The starting design was a helical minibinder of 93 residues, set against the glycerol-3-phosphate responsive antiterminator from Bacillota.

Target sequence: MIIQNILSVISDWKTFEAFLKGAYTWCILMDFHMNFMEDLVKQLHEHNKKGIVHMDLIHGIANDQYGTQYMCQKVHADGIISTKPKAIEAAKSNQCISILRIFMIDSRSFMRSVHMASALQPDYIEVLPALLPGIVKKLHAYCDISVIGGGMIENQEDIAKCLSGGMQAVSTSHRELWESVEK

Starting design: SDMPEKLVLLLAAIASFNDVSDDELEDLIDDVEYAIDDLLENEKLTKEQRKVLKDLKKARKKYRKGGKKYRGELKKANRKGYRLYKKYQKKNN

The binder's first two helices and their connecting loop covered a hydrophobic patch formed by target F103, I105, L128 and P129. On helix 2, binder E24, D27 and D31 made salt bridges with target R101, K84 and R112, respectively, while helix 4 reached target M152 and E154. All structures and binding outcomes here were predicted by computer, not measured.

## Mutant 1: L9M

L9M was predicted to leave the binder about as potent as the starting design. On helix 1, leucine had only grazed target M104, I105 and L132, whereas the longer, flexible methionine packed against target M104, I105 and D106. Closer contact brought no evident benefit, and leucine stayed.

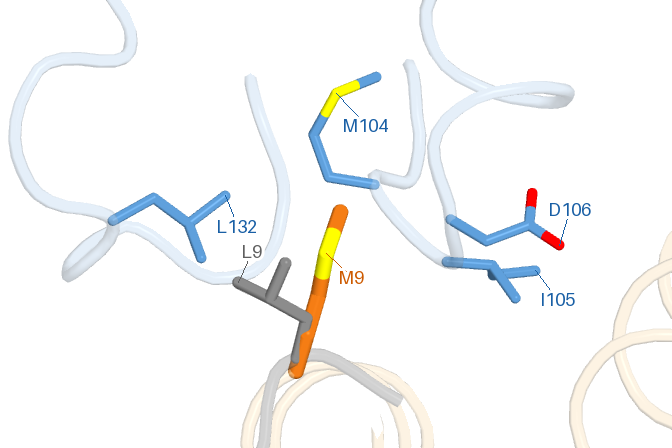
L9M, with the old side chain in gray, the new one in orange, and target M104, I105, D106 and L132 in blue. Throughout, dashed lines are the polar contacts of just the one model drawn; a bond that most other predictions lack is treated as absent in the text.

## Mutant 2: A77L+Y82F

The computed binding call for A77L+Y82F was essentially no change. On helix 4, position 77 made no lasting target contact in either form. F82 still rested on target M152 but, lacking the hydroxyl, lost the hydrogen bond to target E154, which therefore seemed dispensable. Neither substitution was kept.

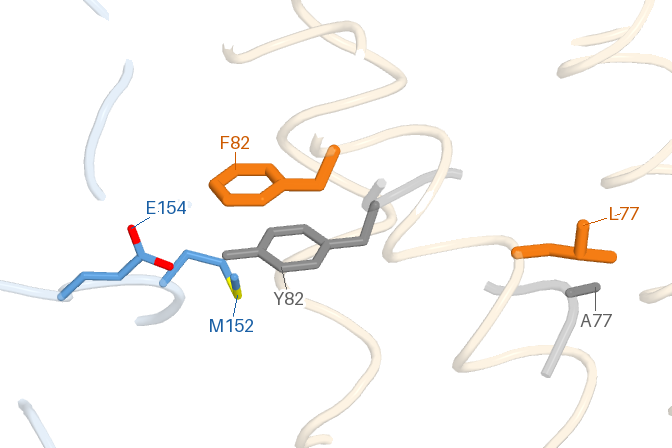
A77L+Y82F, with target M152 and E154.

## Mutant 3: Y34H

All told, Y34H was expected to bind much like the starting design. Histidine preserved this helix 2 position's packing against target R108 and added a hydrogen bond to it. Such bonds compete with water and often yield little, so the two rings may have been roughly interchangeable. Tyrosine stayed.

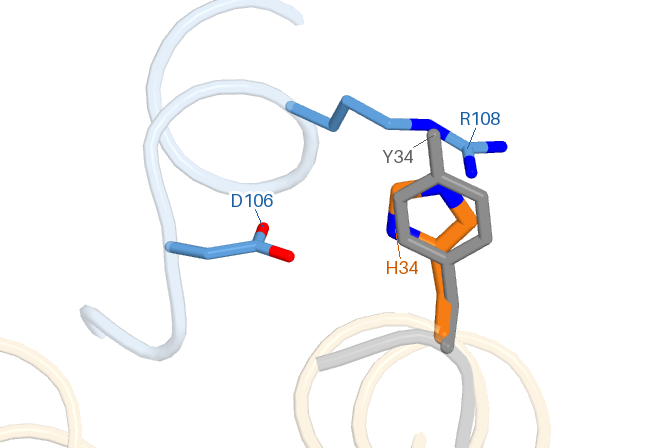
Y34H, with target D106 and R108.

## Mutant 4: L10M+A13P

L10M+A13P was predicted to render the binder far less potent. Binder A13 had lain against target I105 and binder L10 had brushed it, but the mutant could not be placed reliably. Proline lacks the backbone NH that a helix needs and may have distorted helix 1, although the substitutions were not tested separately.

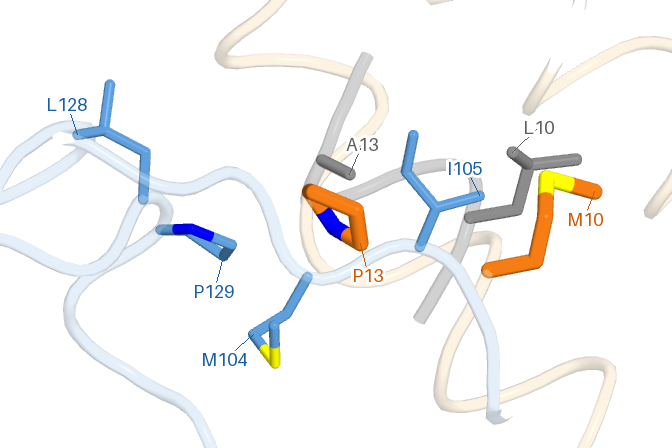
L10M+A13P, with target M104, I105, L128 and P129.

## Mutant 5: A35D

The predicted binding call for A35D was a loss. Alanine on helix 2 had fitted against target D106. Aspartate gained a salt bridge with target R108 but brought negative charge beside that same D106, and repulsion or crowding probably outweighed the new bridge.

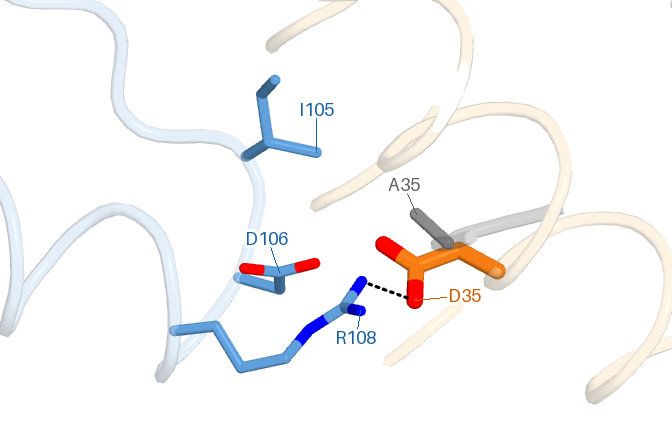
A35D, with target I105, D106 and R108.

## Mutant 6: S21N+D23G

Overall, S21N+D23G showed little difference in modelled binding. In the connecting loop, serine's packing against target L57 gave way to a hydrogen bond from asparagine to the backbone of target D56, perhaps an even trade. Position 23, early in helix 2, had no consistent partner before or after. The pair was not adopted.

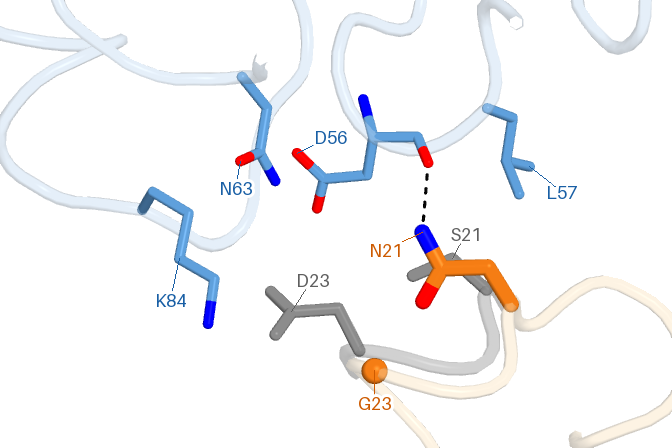
S21N+D23G, with target D56, L57, N63 and K84.

## Mutant 7: L10F

L10F left predicted potency about level. Phenylalanine packed against target I105, which leucine had scarcely reached, and binder F17 joined it there. However, binder S16 lost contact with target L128, and binder D19 lost its backbone hydrogen bond to target R101. These changes may have cancelled out, and leucine stayed.

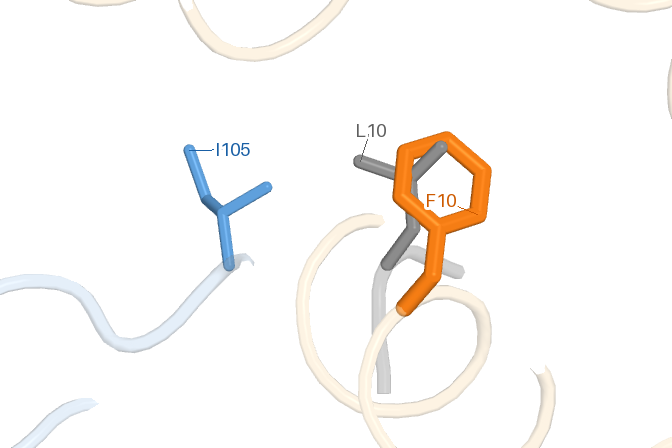
L10F, with target I105.

## Mutant 8: V20Q+A35K

For V20Q+A35K, the computed binding call was a large loss. Binder V20 had contacted target F103 from the loop, and binder A35 had met target D106; afterwards, no dependable binding arrangement emerged. Polar glutamine may have suited the aromatic patch poorly, and lysine may have been too long despite its complementary charge. Either or both could have been responsible.

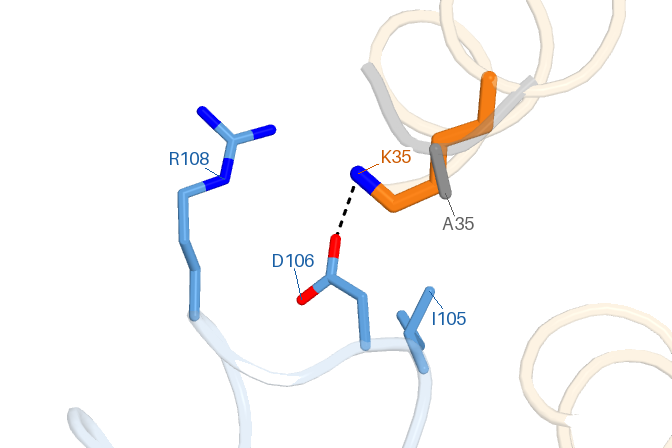
A35K, with target I105, D106 and R108.

## Mutant 9: A35Y

All told, A35Y was predicted to bind far more weakly. With tyrosine replacing the alanine beside target D106, the binder's placement became uncertain. Acidic, basic and aromatic replacements had now all accompanied losses, suggesting that this site had room for little more than a methyl group.

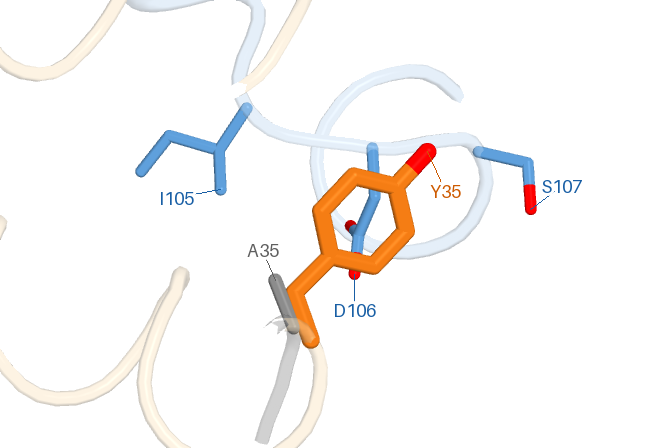
A35Y laid onto the earlier design's pose, with target I105, D106 and S107.

## Mutant 10: A15G+S16V

A15G+S16V was predicted to make the binder more potent than the starting design. On helix 1, V16 retained serine's contacts with target L128 and P129 and added target F103 and G151. G15 largely gave up alanine's contact with target M152.

Elsewhere, binder F17 reached target I105, while hydrogen bonds from binder D19 and Y82 to target R101 and E154 disappeared. Fuller hydrophobic packing by valine was a plausible explanation, but neither substitution was isolated. Both were carried forward in the best design so far.

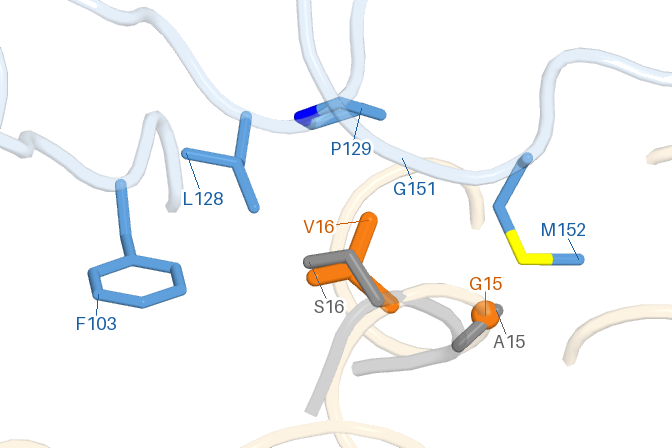
A15G+S16V, with target F103, L128, P129, G151 and M152.

## Mutant 11: V20G

Against the best design so far, the predicted binding call for V20G was a large loss. Valine had packed against target F103, whereas glycine merely skimmed target L57. Binder E24 gained contact with that phenylalanine, evidently without compensating. Lost hydrophobic cover and a more flexible loop were both plausible costs.

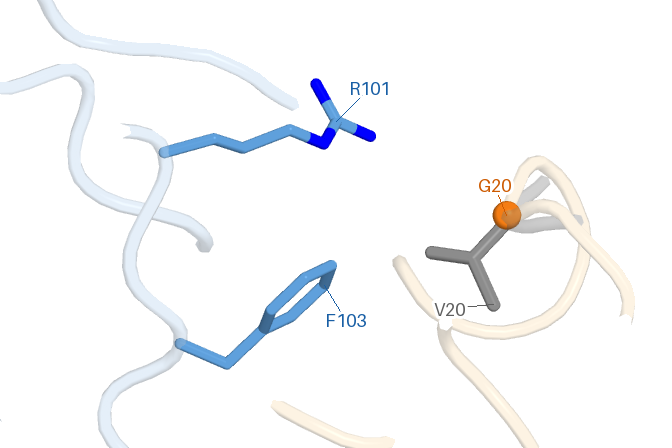
V20G, with target R101 and F103.

## Mutant 12: D19E

On balance, D19E was expected to bind about the same. Both acids made only glancing contact with target M152 from the end of helix 1, so the extra methylene apparently had little to offer. Aspartate was retained.

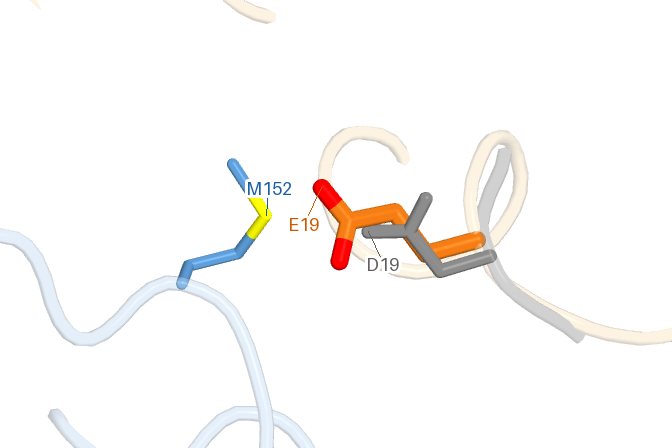
D19E, with target M152.

## Mutant 13: L10I

L10I lowered predicted potency relative to the best design so far. Isoleucine packed against target I105 where leucine had only brushed it, so the contacts did not explain the loss. Branching next to the backbone may have suited this part of helix 1 less well.

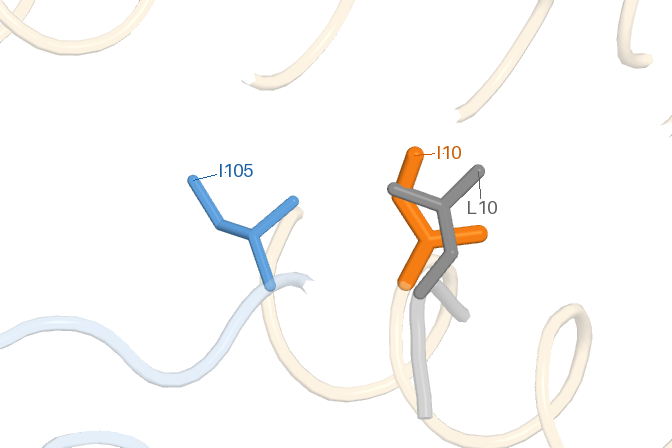
L10I, with target I105.

## Mutant 14: L28V

The computed binding call for L28V was a gain. On helix 2, valine met target F103 and I105 just as leucine had, while binder L9 and V16 lost contacts with target L132 and G151, respectively. No new contact explained the gain, though the smaller side chain may have fitted more comfortably. L28V joined A15G+S16V in the best design so far.

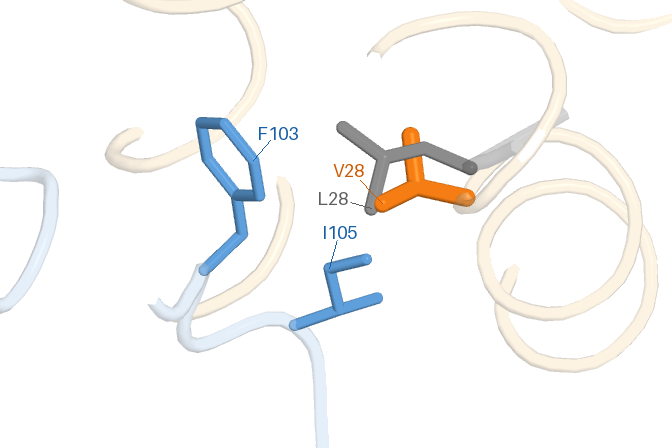
L28V, with target F103 and I105.

## Mutant 15: K6D

All told, K6D was predicted to bind more weakly. Lysine, early in helix 1, had no regular target partner; aspartate touched target D106 and hydrogen-bonded to target S107. Binder L10 gained a backbone hydrogen bond with target I105, but binder L9 lost its packing there. That exchange, or the approach of two acids, may have been unfavorable.

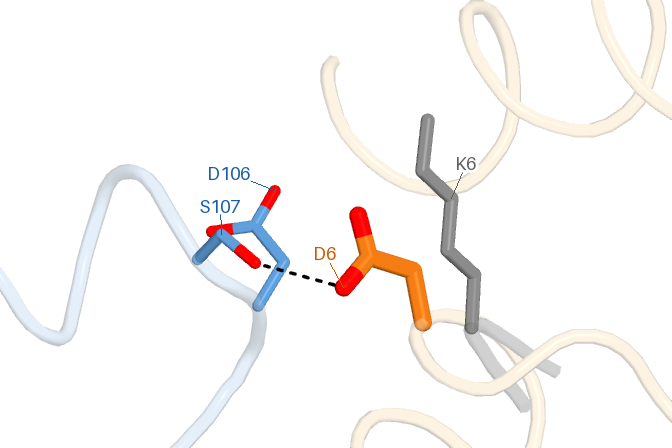
K6D, with target D106 and S107.

## Mutant 16: E24R+D31E

E24R+D31E sharply reduced predicted potency. Binder E24 had packed against target D56, T83 and F103 and formed a salt bridge with target R101, while binder D31 had paired with target R112. The mutant yielded no trustworthy bound structure. Reversing the charge opposite target R101 seemed the likelier cause, although the longer acid at position 31 could also have contributed.

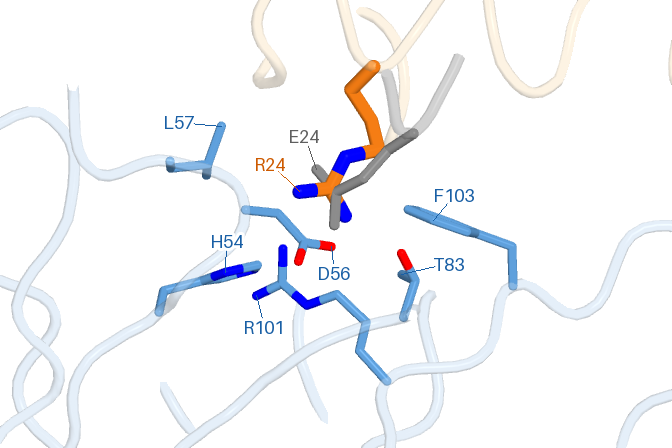
E24R, with target H54, D56, L57, T83, R101 and F103.

## Mutant 17: R60W

The predicted binding call for R60W was a gain. Neither residue at this helix 3 position made sustained contact with the target. Elsewhere, binder V16 gained packing against target M152 and binder D31 against target S109, suggesting an indirect effect on how the helices sat, though the mechanism remained unclear. R60W was kept.

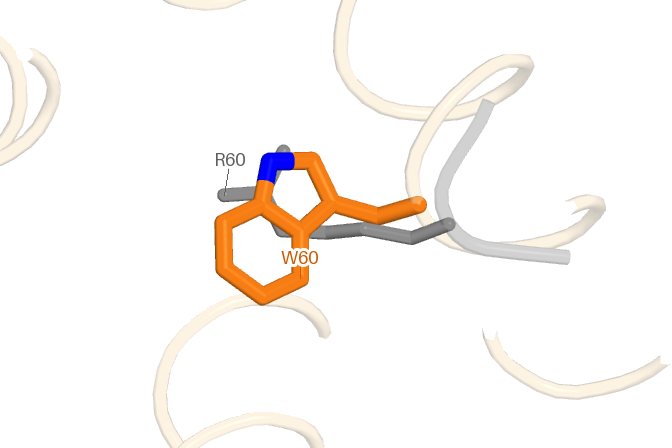
R60W, with no target residue near enough to be drawn.

## The resulting design

The best design overall carried A15G+S16V+L28V+R60W and was predicted to bind far more strongly than the starting design, with a confidently modelled interface.

Final design: SDMPEKLVLLLAAIGVFNDVSDDELEDVIDDVEYAIDDLLENEKLTKEQRKVLKDLKKAWKKYRKGGKKYRGELKKANRKGYRLYKKYQKKNN

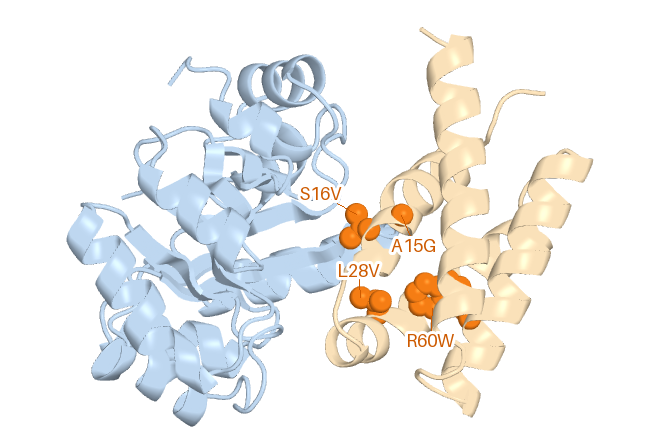
The final complex, with the target in pale blue, the binder in pale orange, and side chains that differ from the start as orange spheres.

The predictions favored compact hydrophobic side chains over target F103, I105, L128 and P129, supplied by binder V16, V20 and V28 alongside the aromatic F17, with binder L9 and V32 extending the cover. Acids on helix 2 matched the positive charges around this patch: binder D23 and D27 paired with target K84, binder E24 with target R101, and binder D31 with target R112. On helix 4, either aromatic ring tried at position 82 served against target M152, and binder K86 paired with target E154. Away from the interface, tryptophan was preferred to arginine at binder position 60.

The predictions disfavored replacing the small alanine at binder position 35, removing the side chain at 20, introducing isoleucine at 10, and placing acids beside target D106. Paired substitutions also warned, less conclusively, against proline within helix 1 and positive charge at binder position 24. Extra hydrogen bonds at the rim brought no predicted gain; the favored combination was a closely fitted hydrophobic center bordered by complementary charges.